Side-chain swaps in a minibinder against a Mut7-C RNAse domain-containing protein

The target is a Mut7-C RNAse domain-containing protein from an Acidobacteriota bacterium.

Target sequence: MSNSITRKKAADARQEQIAAKNPQFEPEEGPPRFIADVMLGRLARWLRIAGFDVLYSNSFSDDELIDVSCRERRILLSRDTRLLIRRTVRSFIYIESQDVLEQVRQVFKAVNVGSLDSLLTRCLSCNEALLAIPRESVRKAVPEYVYRTQKSFKSCPTCGRVFWAGTHRASVVRILEDLLASRC

Starting binder: QYNPSDDSEESDKYFREAMRLFEKIKKAKGEEYDKYYERFMKVINKLEEFGNAGQIVKYIELFIEIQELRR

Here is the predicted structure of the unmutated complex.
């Protein structure tokens, strides 16, 4: 019996165990919150673009992922079947695609996202909610062209970075709304 | 008279220009930064008209990286 046949049987068993767990997401007071495994940084950023609270660190261990997921009642996003079969993992989404838009579509379907009202309201680096700030306060904090051409600014209360929407908001809306329409 | 292959070639040119300008912005300061950023925004506006989904996803990510850079 070859080693490759034994590995295939183990992988098939893990995928069946994950499917059998069939996690259910109970309603919470407010939008779902996530924690993403270290391989899903791009997904974490796109979910933050959509306005979701997503914890991500490239240094989280498997034990930390599980512990934080349980303690903070966060849905664990992972592609690692060995992590997801552990008995203490109850609230999770198994991310199968390597394409970030397909990953976002899968998440939107799994938690039944209905709207994009919180789009572009969260710091993509710090995961903090952004605060609107007066244009006058950013005169020296942003490039002159940006200050001259933009009317609305937000800042992250943790890192201090200043954000402005520019023209890309419409493209973000279009992409993410197409994912909502196609999730069925 | 519309030819979708013409749009694809045009969007690829704008996409390559956006990538080139992004690298210049990363190294630029002061007036040079403003020059490259203004040109980048003009190119991005064209990609919104002609770009495919993959190109649009990528430029959004570049735009965000530019905002995260500190000068």

All structures and outcomes here are computed predictions, untested by experiment.

The first candidate swaps binder M to K at position 19, I to H at position 44 and R to N at position 71. None of the old residues steadily touches the target. The swaps render the binder stickier in the prediction, and become the baseline. H44 rests against target H168 and hydrogen-bonds to target S171, making it the likeliest contributor, though it is not tested alone.

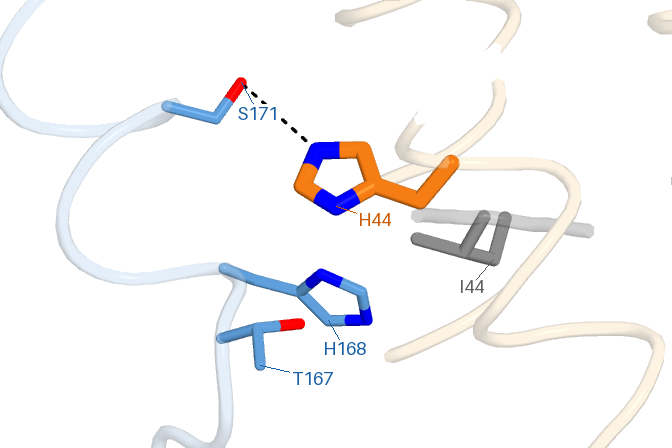
I to H at position 44, old side chain gray and new orange, with target T167, H168 and S171 in blue. Throughout, dashed lines are the polar contacts of just the one model drawn; the text follows the consensus of the predictions, so the two can differ.

Next come E to R at position 61 and Q to E at position 67. E61 forms a salt bridge with target R42 and a hydrogen bond with target W46; Q67 bonds to the backbone of target W164. Predicted affinity weakens sharply. No reliable bound arrangement emerges, but repulsion between the new arginine and target R42 is plausible.

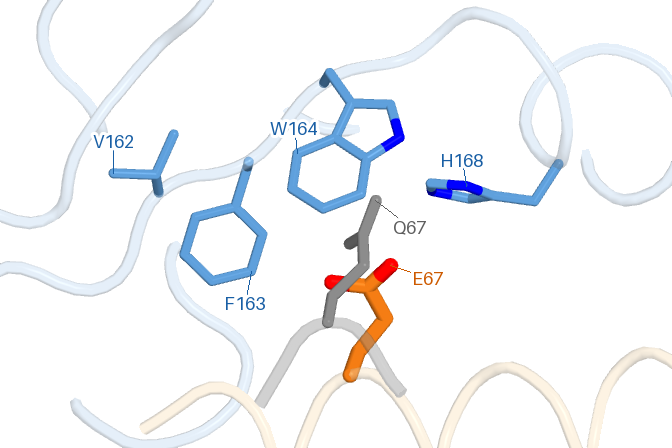
Q to E at position 67, with target F163 and W164.

Now try D to V at position 34, F to Y at position 63 and E to Y at position 68. D34 bonds to the backbone of target Y145, F63 touches target H168, and E68 engages target R45, S125 and R161. This variant is expected to lose much affinity. Y68 makes new contacts, but perhaps too little to repay the lost salt bridge to target R45 and the hydrogen bond valine cannot make.

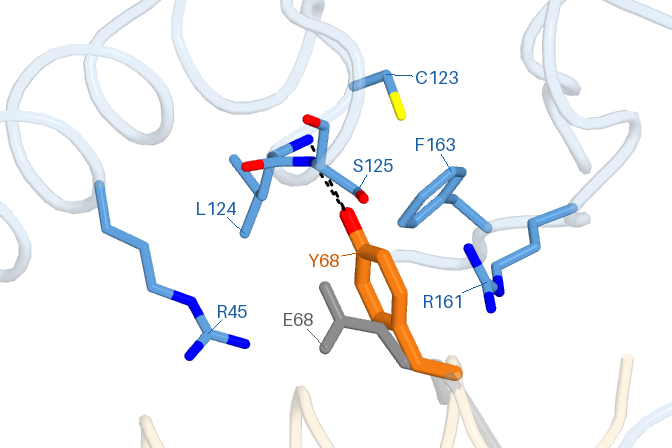
E to Y at position 68, with target R45, S125 and F163.

Another candidate has Y to F at position 37, I to N at position 60 and Q to S at position 67. Y37 and Q67 hydrogen-bond to target W164, while I60 sits among target W46, S171 and V172. The computed verdict is greatly weakened binding. Both bonds vanish, and N60 reaches only target W46, probably a poor use of a largely greasy site.

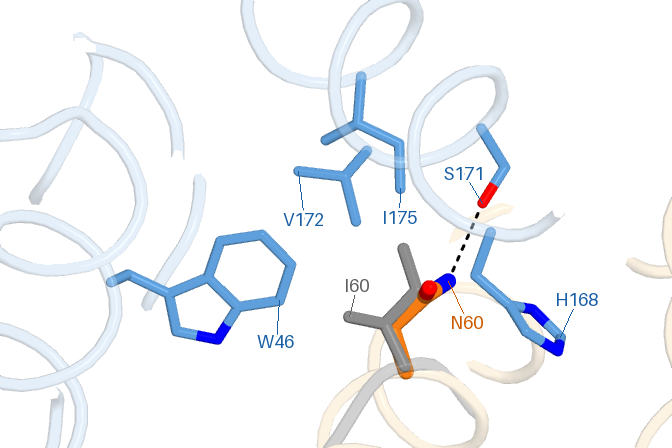
I to N at position 60, with target W46, S171 and V172.

Consider Y to F at position 37, E to W at position 38 and M to L at position 41, all on the binder's second helix. Y37 and E38 touch target Y145, and M41 touches target H168. Relative to the baseline, the predicted result is a poorer binder. F37 lacks the hydroxyl that bonded to target W164, and L41 shifts to target Y145; either could matter.

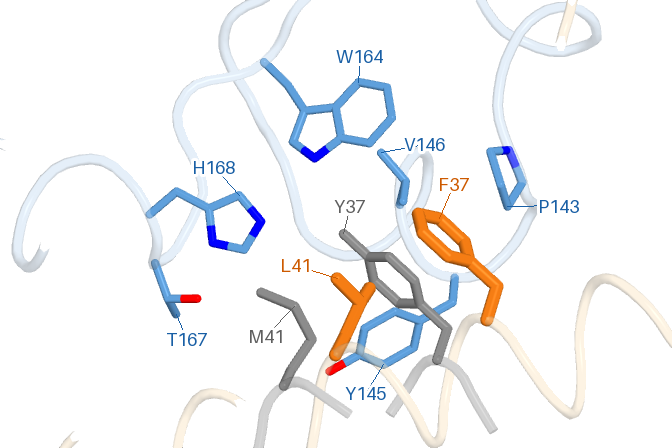
Y to F at position 37 and M to L at position 41, with target Y145, W164 and H168.

The following swaps are E to K at position 38, K to E at position 58 and N to D at position 71. E38 lies against target Y145, while K58 and N71 only graze target R42 and P143, respectively. The modelled binder is about as sticky as before, and the baseline stays. K38 still meets target Y145, suggesting that charge matters little there.

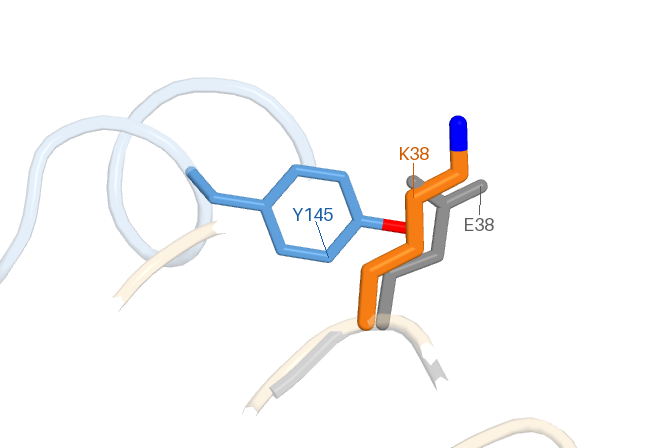
E to K at position 38, with target Y145.

Take D to V at position 34, F to N at position 63 and N to V at position 71, whose old residues meet target Y145, H168 and, faintly, P143. Predicted affinity falls steeply. N63 hydrogen-bonds to target H168, but binder M41 and Y59 lose touch with that histidine. A polar bond may be a poor substitute for enclosing its ring, and the bond from binder D34 is gone too.

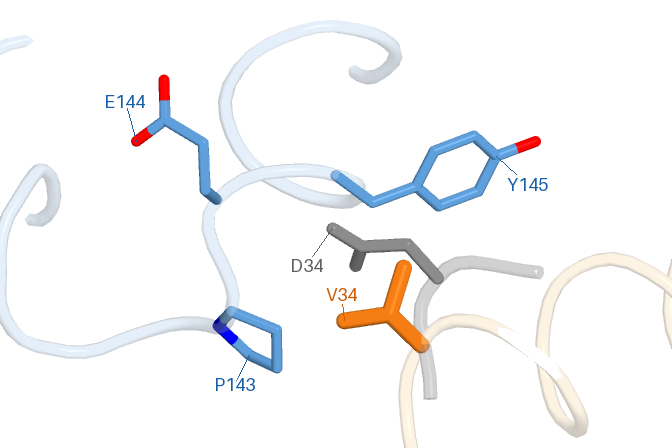
D to V at position 34, with target P143, E144 and Y145.

On the binder's third helix, try V to I at position 57, Y to S at position 59 and I to Q at position 60. V57 touches target W46, L101 and I175, Y59 touches target H168, and I60 also leans on target W46. The variant is predicted to lose considerable affinity. I57 keeps its partners, but S59 makes no steady contact, and binder M41 and H44 leave target H168. Uncovering that histidine and placing polar Q60 against target V172 are plausible costs.

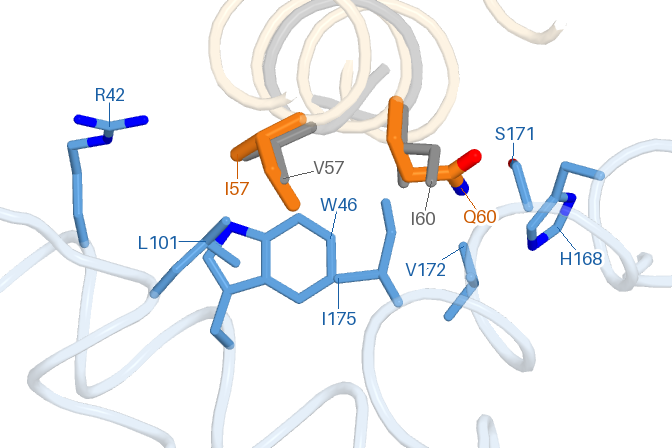
I to Q at position 60 and V to I at position 57, with target W46, L101 and V172.

The next candidate carries Y to Q at position 59, E to K at position 61 and R to F at position 70. Y59 meets target H168, E61 pairs with target R42, and R70 bonds to the backbone of target C159. Computed binding is far weaker. With no trustworthy placement, contacts cannot explain this, though position 61 has again turned positive.

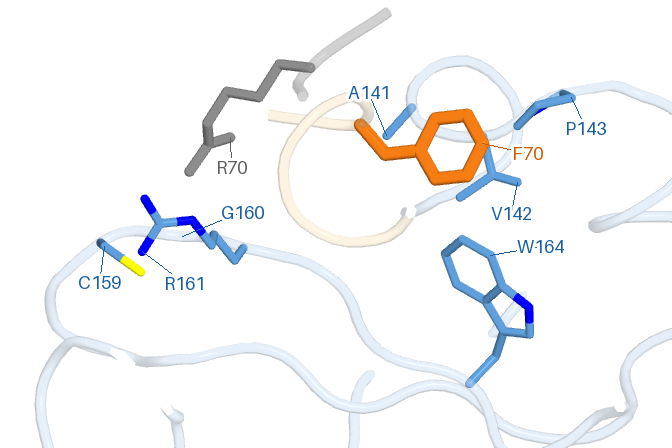
R to F at position 70, with target P143, C159 and R161.

Now take Q to Y at position 67 and E to Q at position 68, where the old residues bond to target W164 and to target R45 and S125, respectively. Against the baseline, this is predicted to be a much poorer binder. Y67 spreads along target R161 through W164, but both binder hydrogen bonds to target W164 disappear, as does the salt bridge to target R45. Broader contact apparently cannot compensate.

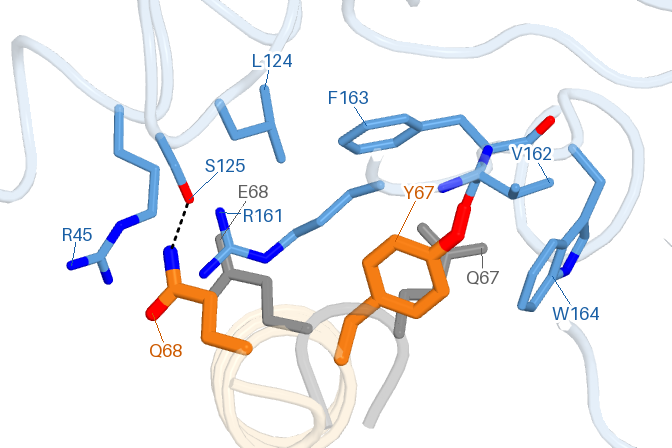
Q to Y at position 67 and E to Q at position 68, with target R45, V162 and W164.

Try Y to N at position 33 and Y to F at position 59. These tyrosines rest on target P143 and H168, respectively. The swaps leave the modelled binder less sticky. F59 keeps its contact while N33 only brushes the proline, suggesting that a ring at position 33 is useful, although the lost hydroxyl at 59 may also count.

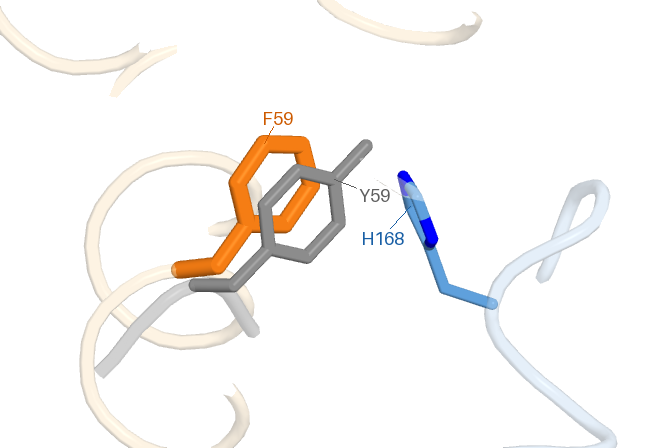
Y to F at position 59, with target H168.

Another pairing is V to Y at position 57 and E to W at position 68. V57 contacts target W46, L101 and I175; E68 bonds to target R45 and S125. Expected affinity drops heavily. Y57 trades target I175 for V100, and W68 lies against target L124 and F163 without the old polar bonds. Binder E65 takes over the salt bridge, so excess bulk is a reasonable suspect.

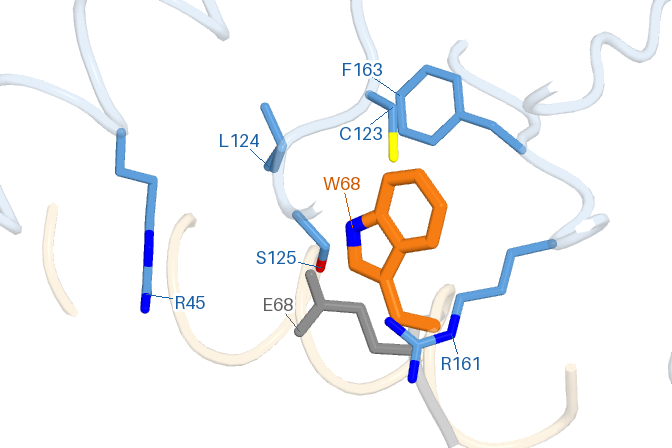
E to W at position 68, with target L124, R161 and F163.

Next are E to D at position 61 and F to Y at position 63. E61 both bonds to and lies against target W46, and F63 touches target H168. This variant is predicted to lose a great deal of affinity. The shorter D61 retains its polar bonds but loses the packing. Y63 gains a bond to target W164, yet both candidates carrying it fare badly, so its hydroxyl may be unwelcome.

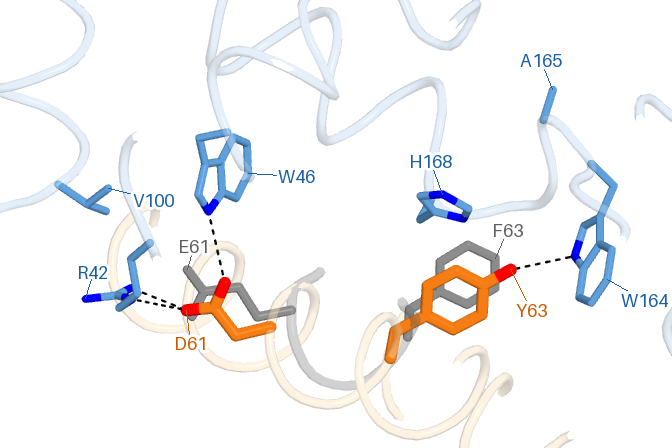
E to D at position 61 and F to Y at position 63, with target R42, W46, W164 and H168.

Consider Y to F at position 33 and E to L at position 68. Y33 touches target P143, and E68 engages target R45, S125 and R161. The computed verdict is improved binding, and both swaps join the baseline. F33 keeps the proline contact, L68 settles on target F163, and binder E65 picks up target R45. Leucine may offer a greasy surface without aromatic bulk, though neither swap is isolated.

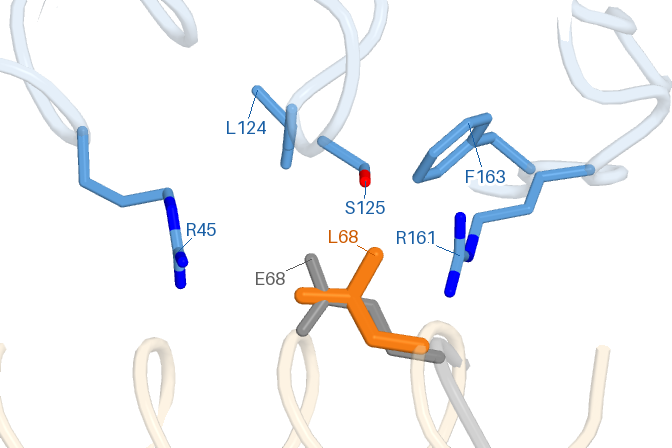
E to L at position 68, with target R45, R161 and F163.

From there, try D to W at position 34, L to S at position 68 and N to K at position 71. D34 bonds to target Y145, L68 touches target F163, and N71 now bonds to the backbone of target V162. Relative to the baseline, the prediction is a far poorer binder. Both bonds go, and S68 bonds through its backbone to target R161 but leaves F163. Several losses probably add up.

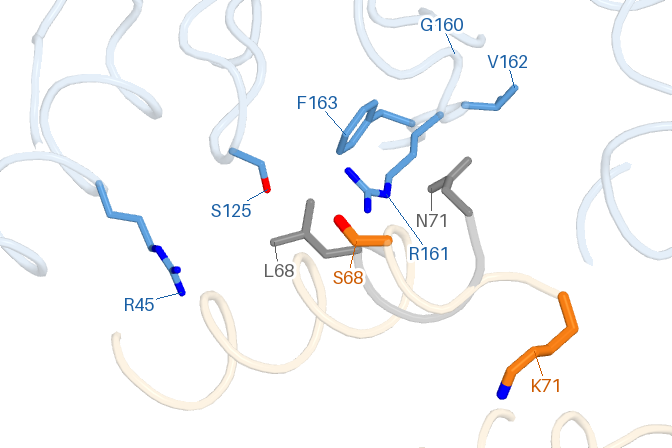
L to S at position 68 and N to K at position 71, with target R161, V162 and F163.

Now take E to F at position 48, A to L at position 53 and V to A at position 57. E48 bonds to target S171 and R174, A53 grazes target L101, and V57 touches target W46, L101 and I175. The swaps make the modelled binder stickier and are kept. F48 covers target A170, S171 and R174, L53 reaches target R174, I175 and D178, and A57 retains target W46 and L101. Wider packing along the target helix likely outweighs the lost salt bridge to target R174.

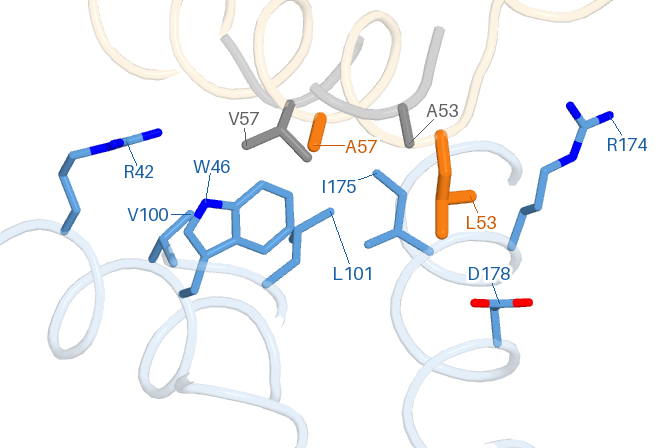
V to A at position 57 and A to L at position 53, with target W46, L101, I175 and D178.

This candidate is the best overall, predicted to bind far better than the start. It carries K19, F33, H44, F48, L53, A57, L68 and N71.

Final binder: QYNPSDDSEESDKYFREAKRLFEKIKKAKGEEFDKYYERFMKVHNKLFEFGNLGQIAKYIELFIEIQLLRN

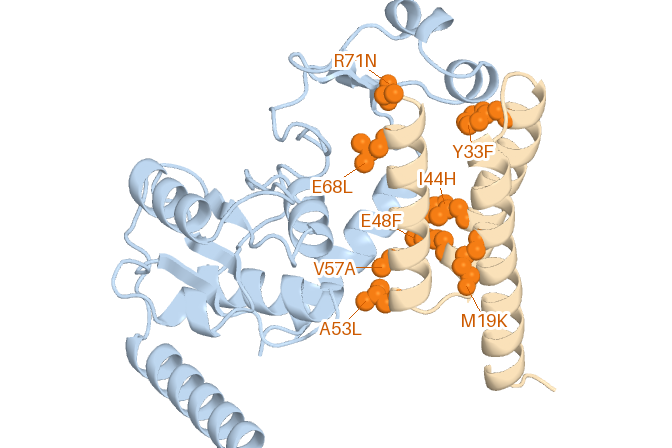
The final complex, target pale blue and binder pale orange, with side chains changed from the start as orange spheres.

The predictions favor broad nonpolar packing secured by a few polar bonds, although grouped swaps leave each position's role an inference. Binder M41, H44, Y59 and F63 surround target H168. Binder I60 supplies a hydrophobic side chain against target W46 and V172, and binder F48 and L53 cover the helix around target R174. Elsewhere, a ring at binder position 33 suits target P143, and leucine at 68 suits target F163.

The favored polar anchors are binder E61 for target R42 and W46, binder Y37 and Q67 for target W164, binder D34 for the backbone of target Y145, and binder E65 for target R45. On the binder, the predictions argue against a positive or shortened side chain at 61, polar replacements at 60 or 63, large aromatics or polar serine and glutamine at 68, and giving up the hydrogen bonds at 34, 37 and 67.